Engineer: The target is Perlucin-like protein from Branchiostoma: MRVFVAIAILAVMQRPVSGETPTDSSCVCSPAIYVDCVDKEGGETNTSVMYQLRAQLTLLQGTVESLRTQQEILIAEVSNLTAELRKEADPVEHVCPSGYVQFENRCFNFSTDKKTYTDARSACHAAGGRLAMPKDQLTNDFLVNEVWTRYISPYIAWFGLTDQVREGTWVWEDGTPLVGWSDWAPGEPDNYFNSDCAGWGSRSGLKWIDAESRINAYYVCEMRATAL

The starting minibinder is: MSRRRRRFERNKEELKRLIEELKRLAAEGNPEVRKFYEASKRKFDYFKDDDDNLDFLVYMVDKLREALSYDGDDMVEFIRR

Analyst: Every structure and effect discussed here is a computed prediction, not a measurement.

Engineer: In the first trial, what does R to E at binder position 42 do to predicted binding?

Analyst: It enhances predicted binding, and this becomes the working design. On the binder's second helix, R42 forms salt bridges with target E188 and D190. The glutamate pairs with target R203 instead and lies against it. That opposite charge may be the better partner, although binder Y46 loses a hydrogen bond to target S204.

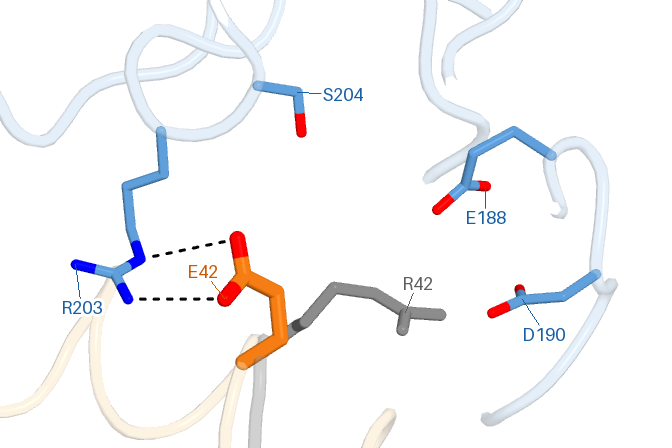
R to E at position 42, with the old side chain gray, the new one orange, and target E188, D190, R203 and S204 blue. Each close-up shows one of several predicted models, with close polar atoms joined by dashes; the description keeps to bonds found in a majority of the models.

Engineer: True or false: F to I at position 36, F to L at 56 and M to R at 60 together strengthen predicted binding.

Analyst: False; predicted binding gets much weaker. Both phenylalanines rest against target F193, and neither smaller replacement reaches it. Binder R60 keeps touching F193 and adds a salt bridge to target E212, while binder E42 loses target R203. Uncovering the F193 ring may be costly, but the three mutations can't be separated.

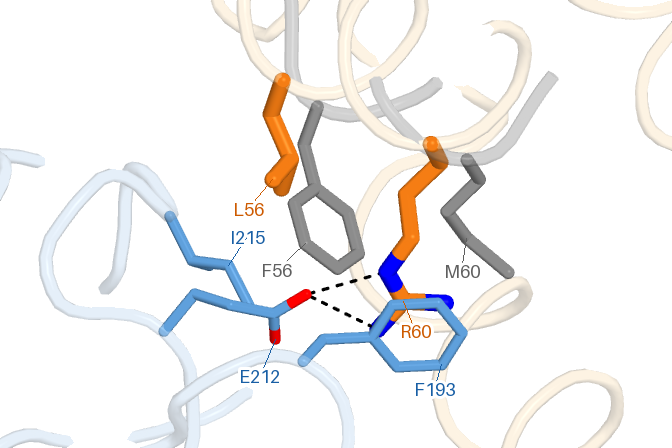
F to L at position 56 and M to R at 60, with target F193, E212 and I215.

Engineer: Do E to R at position 42 and D to E at both 51 and 52 make a better or a worse binder?

Analyst: Neither; predicted binding stays comparable, so the working design stands. Binder R42 returns to target E188 and D190. In the binder's loop, position 51 has no lasting contact either way, and 52 keeps its backbone hydrogen bond to target N216. Since arginine returns without an evident penalty in this combination, an acid at 42 looks useful only in some settings.

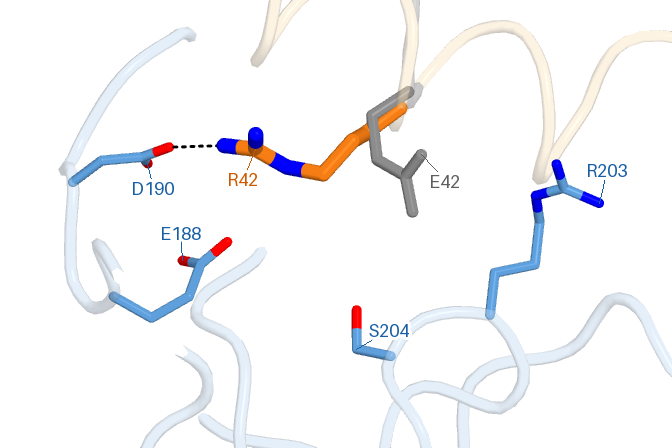
E to R at position 42, with target E188, D190, R203 and S204.

Engineer: Suppose someone swaps in Y to F at position 46 and F to R at 47. Is that an upgrade?

Analyst: No, a large predicted downgrade, with no reliable placement of the binder. In the working design, binder Y46 nestles among target Y155, I156, G201, R203 and I209 and hydrogen bonds to the backbone of S202 and R203. Binder F47 leans on target I215. Removing the hydroxyl or putting a charge beside that greasy side chain could each be responsible.

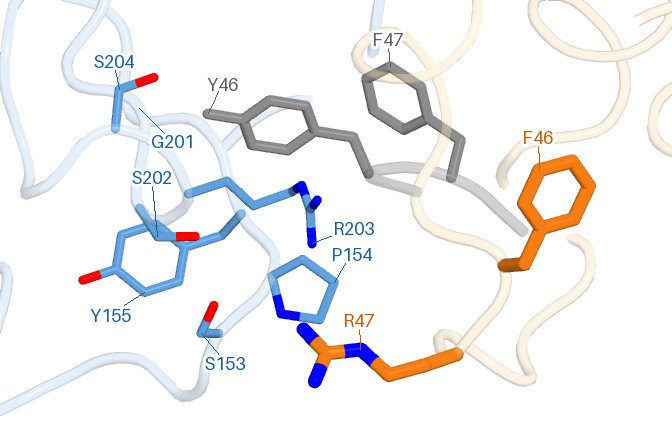
Y to F at position 46 and F to R at 47, overlaid on the earlier pose near target Y155, G201, S202 and R203.

Engineer: Is the variant with E to D at position 42 and K to Y at 43 predicted to be the better binder?

Analyst: Yes, predicted better, and both mutations enter the working design. Binder D42 keeps the salt bridge to target R203. At 43, lysine touches target F193 and hydrogen bonds to the D210 backbone. Tyrosine instead fits against target F193, A211 and I215, with hydrogen bonds to S195 and the E212 backbone. A ring with a polar tip plausibly suits this mixed surface, though its contribution isn't isolated.

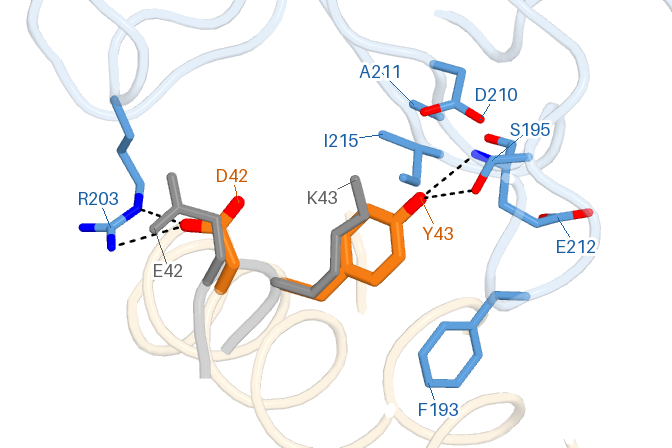
K to Y at position 43 and E to D at 42, with target F193, S195, R203, A211, E212 and I215.

Engineer: Would A to Q at position 39, D to V at 45 and Y to F at 46 be a gain or a loss?

Analyst: A large loss in predicted binding. Binder Q39 stays against target Y192 and adds a hydrogen bond to D190. But V45 can't replace the aspartate's salt bridge to target R203, and binder D42 loses its own. Binder F46 stays in place without the tyrosine's hydrogen bonds to the target backbone. The polar grip around R203 probably matters more than the new bond.

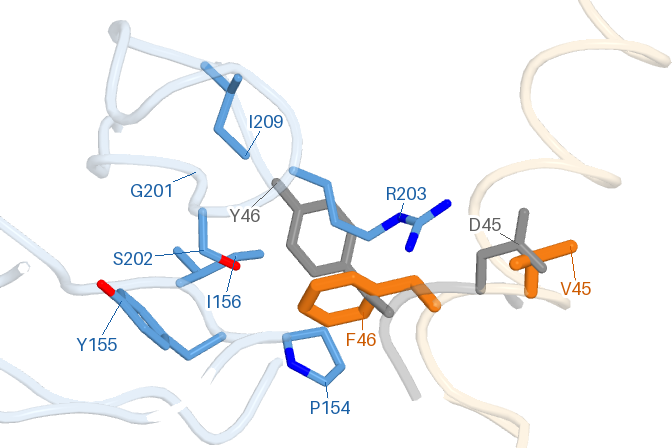
Y to F at position 46 and D to V at 45, with target Y155, I156, S202 and R203.

Engineer: Explain what S to F at position 40 does.

Analyst: It leaves predicted binding about unchanged and isn't kept. Serine and phenylalanine both touch target F193, but with the larger residue, binder Y59 and M60 lose contact with that ring. The extra bulk seems to trade one contact for others.

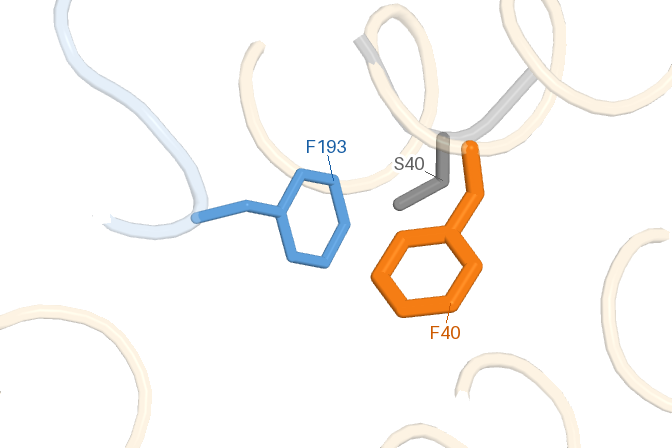
S to F at position 40, with target F193.

Engineer: True or false: Y to A at position 43, D to Q at 45 and N to Q at 53 improve predicted binding.

Analyst: False; it is predicted to be far weaker, and the binding arrangement becomes uncertain. Alanine removes the ring and hydroxyl at 43, and glutamine at 45 removes a charge facing target R203. Lengthening binder N53 may also disturb its hydrogen bond to the target N216 backbone. Any of these could contribute.

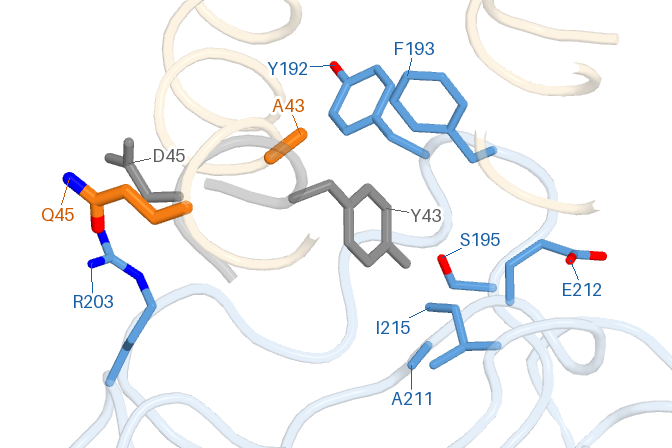
Y to A at position 43 and D to Q at 45, overlaid on the earlier pose near target F193, S195, R203 and E212.

Engineer: Does K to R at position 63 give a better or a worse binder?

Analyst: Neither; the prediction stays comparable, and lysine stays. Either residue lies against target F193 from the binder's third helix, probably because both have a long hydrocarbon stem.

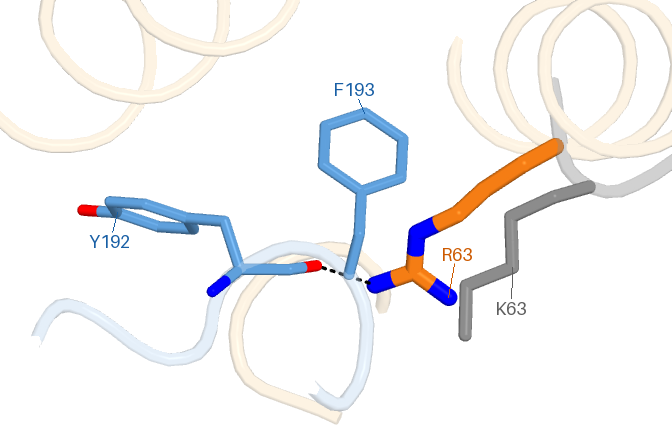
K to R at position 63, with target Y192 and F193.

Engineer: Suppose E to K goes in at position 32. Would that be an upgrade?

Analyst: No, more of a wash in the prediction, so it isn't carried forward. Binder E32 hydrogen bonds to target Y192, whereas lysine only grazes it. That bond appears dispensable.

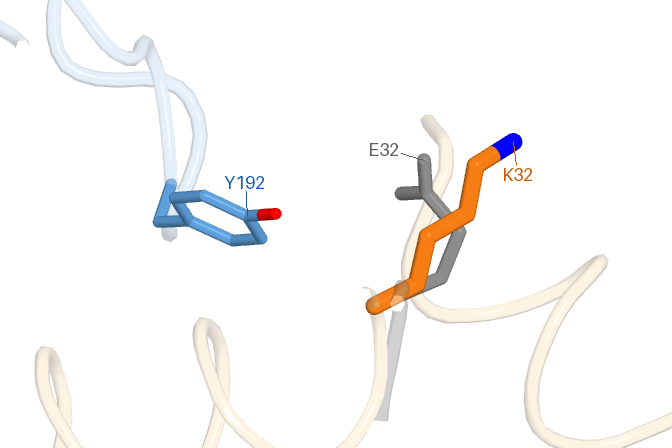
E to K at position 32, with target Y192.

Engineer: Is the variant with K to G at position 35, D to E at 52 and Y to F at 59 predicted to bind better?

Analyst: Yes, predicted better, and all three join the working design. Glycine gives up most of the lysine's contact with target Y192, and binder E52 keeps the backbone bond to target N216. Binder F59 retains the tyrosine's contacts with target F193 and R214 and adds E212, while binder F56 now reaches R214. The third helix may sit more snugly, but no single mutation can take the credit.

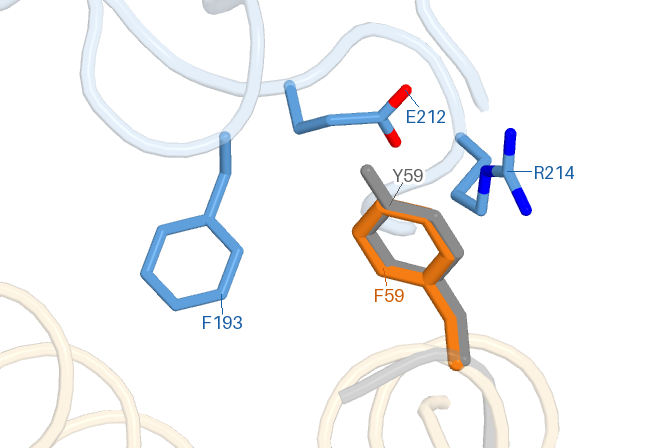
Y to F at position 59, with target F193, E212 and R214.

Engineer: Would D to N at both positions 42 and 50 be a gain or a loss?

Analyst: A large predicted loss, leaving no dependable model of the complex. Binder D42 pairs with target R203, and D50, in the loop, with target K114. Asparagine is similar in size but uncharged, which suggests that at least one of these salt bridges matters.

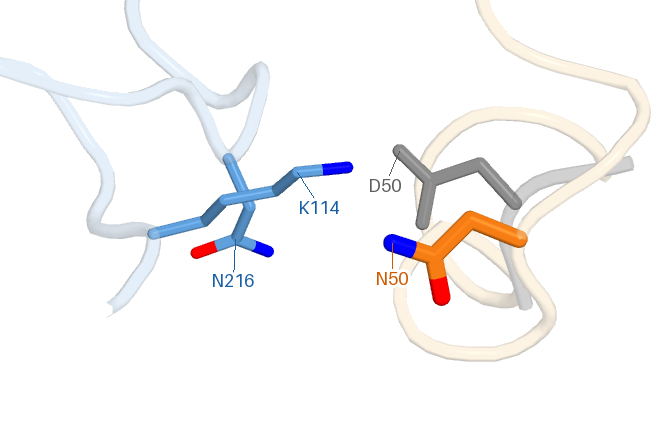
D to N at position 50, overlaid on the earlier pose near target K114 and N216.

Engineer: What does F to Y at position 56 do?

Analyst: It impairs predicted binding. Binder F56 rests against target E212, R214 and I215, and tyrosine loses R214. Binder F47 also slips off target I156, and F59 off E212. The added hydroxyl finds no hydrogen bond with the target and may crowd the interface.

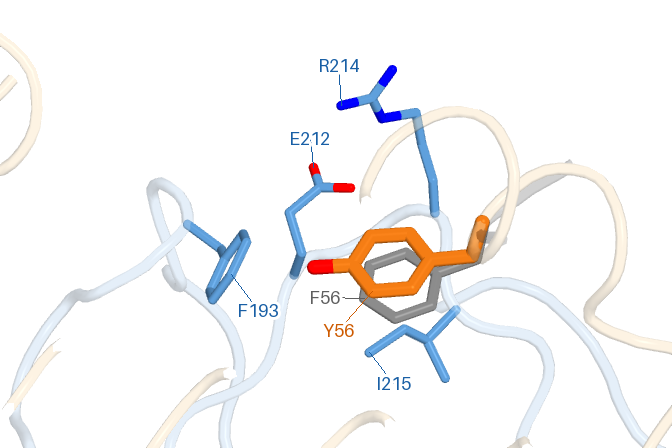
F to Y at position 56, with target F193, E212, R214 and I215.

Engineer: True or false: E to N at position 32 strengthens predicted binding.

Analyst: False; predicted binding gets much weaker, and the binder's position is unresolved. The contacts don't explain this: binder E32 now only brushes target Y192, and lysine was tolerated there earlier.

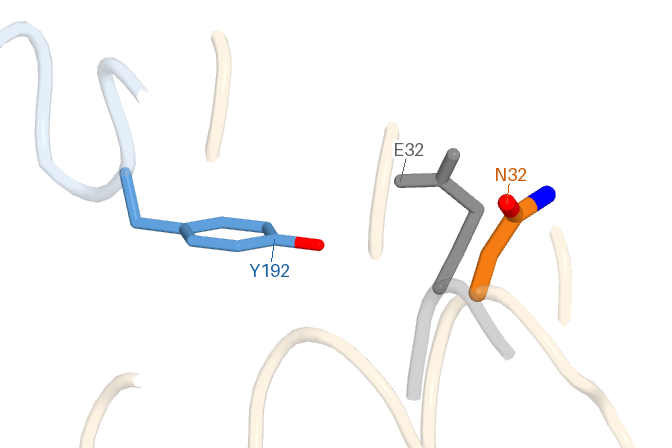
E to N at position 32, overlaid on the earlier pose near target Y192.

Engineer: Do E to D at position 32, F to L at 59 and L to F at 64 make a better or a worse binder?

Analyst: A worse binder, as modelled. Position 32 stays marginal, and either residue at 64 touches target F193. Binder L59 keeps target R214 but loses F193 and E212, and binder F56 loses R214. The missing ring at 59 is a plausible cause, though the other mutations may contribute.

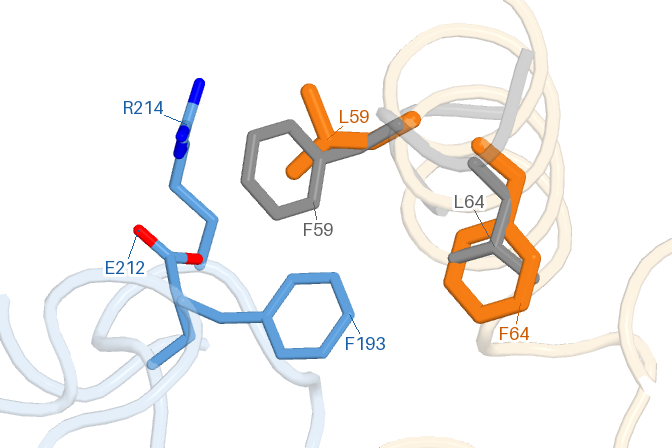
F to L at position 59 and L to F at 64, with target F193, E212 and R214.

Engineer: Suppose someone swaps in Y to K at position 46 and E to R at 52. Is that an upgrade?

Analyst: No, a steep predicted downgrade, with no trustworthy docking arrangement. Lysine lacks the ring and hydroxyl of binder Y46 and would put a positive charge near target R203. Binder E52 bonds to target N216 through its backbone, which arginine could also do, so 46 is the likelier cause.

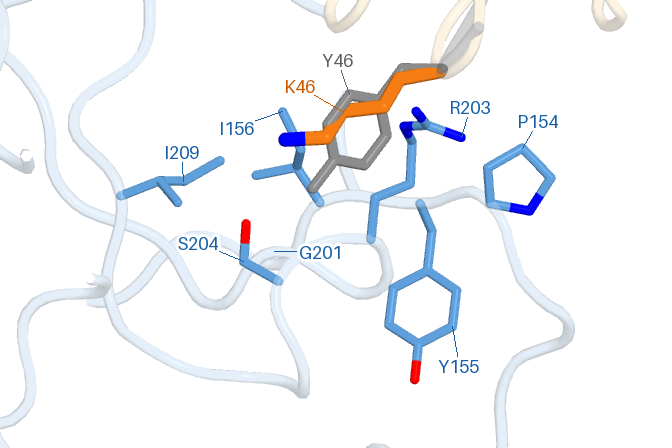
Y to K at position 46, overlaid on the earlier pose near target Y155, I156, R203 and I209.

Engineer: Is the variant with G to K at position 35, Y to K at 43 and F to L at 59 predicted to bind better?

Analyst: No, predicted worse. Binder K35 regains contact with target Y192. However, K43 keeps only target F193, losing I215 and the hydrogen bonds to S195 and E212, and L59 hardly reaches target F193 or R214. That fits a preference for rings at 43 and 59, without separating them.

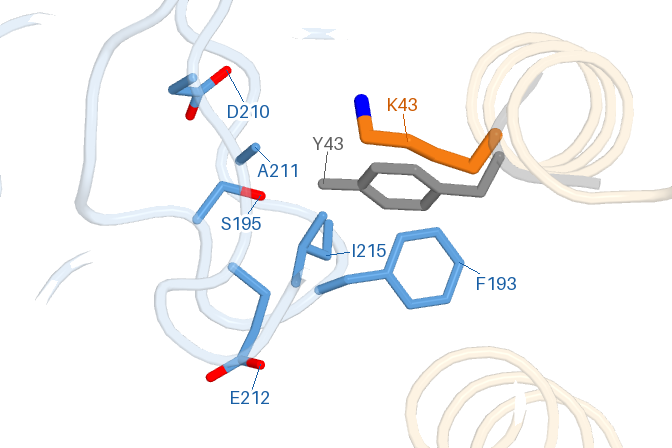
Y to K at position 43, with target F193, S195, E212 and I215.

Engineer: Which design is best overall?

Analyst: The working design, which carries K to G at position 35, R to D at 42, K to Y at 43, D to E at 52 and Y to F at 59. It is predicted to bind far better than the start, with a confidently modelled interface.

Its sequence is: MSRRRRRFERNKEELKRLIEELKRLAAEGNPEVRGFYEASKDYFDYFKDDDENLDFLVFMVDKLREALSYDGDDMVEFIRR

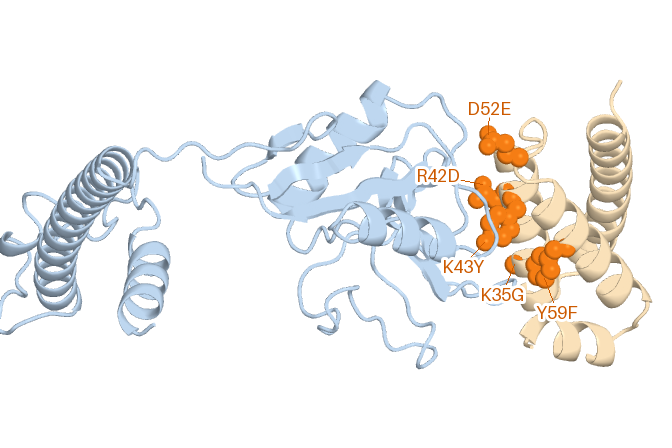
The final complex, with the target pale blue, the binder pale orange and side chains that differ from the start as orange spheres.

Engineer: What does this target want from a binder?

Analyst: The predictions favor tyrosines at binder positions 43 and 46, combining ring contacts with hydrogen bonds. Y43 sits by target F193 and S195, and Y46 by target I156 and the S202 and R203 backbone. Every variant replacing either fares worse, though always alongside other mutations.

They also favor phenylalanines at binder 36, by target Y192 and F193, at 47, by I156 and I215, and at 56 and 59, along E212 and R214. Acids at binder 45 and 50 complement target R203 and K114. An acid at 42 also pairs with R203, though arginine there can find other partners. The binder's loop holds target N216 through positions 52 and 53.

The changes to avoid are shrinking those rings, neutralizing those acids, adding a hydroxyl at 56 and, for unclear reasons, placing asparagine at 32. Extra bulk at 40 and arginine at 63 bring no predicted benefit.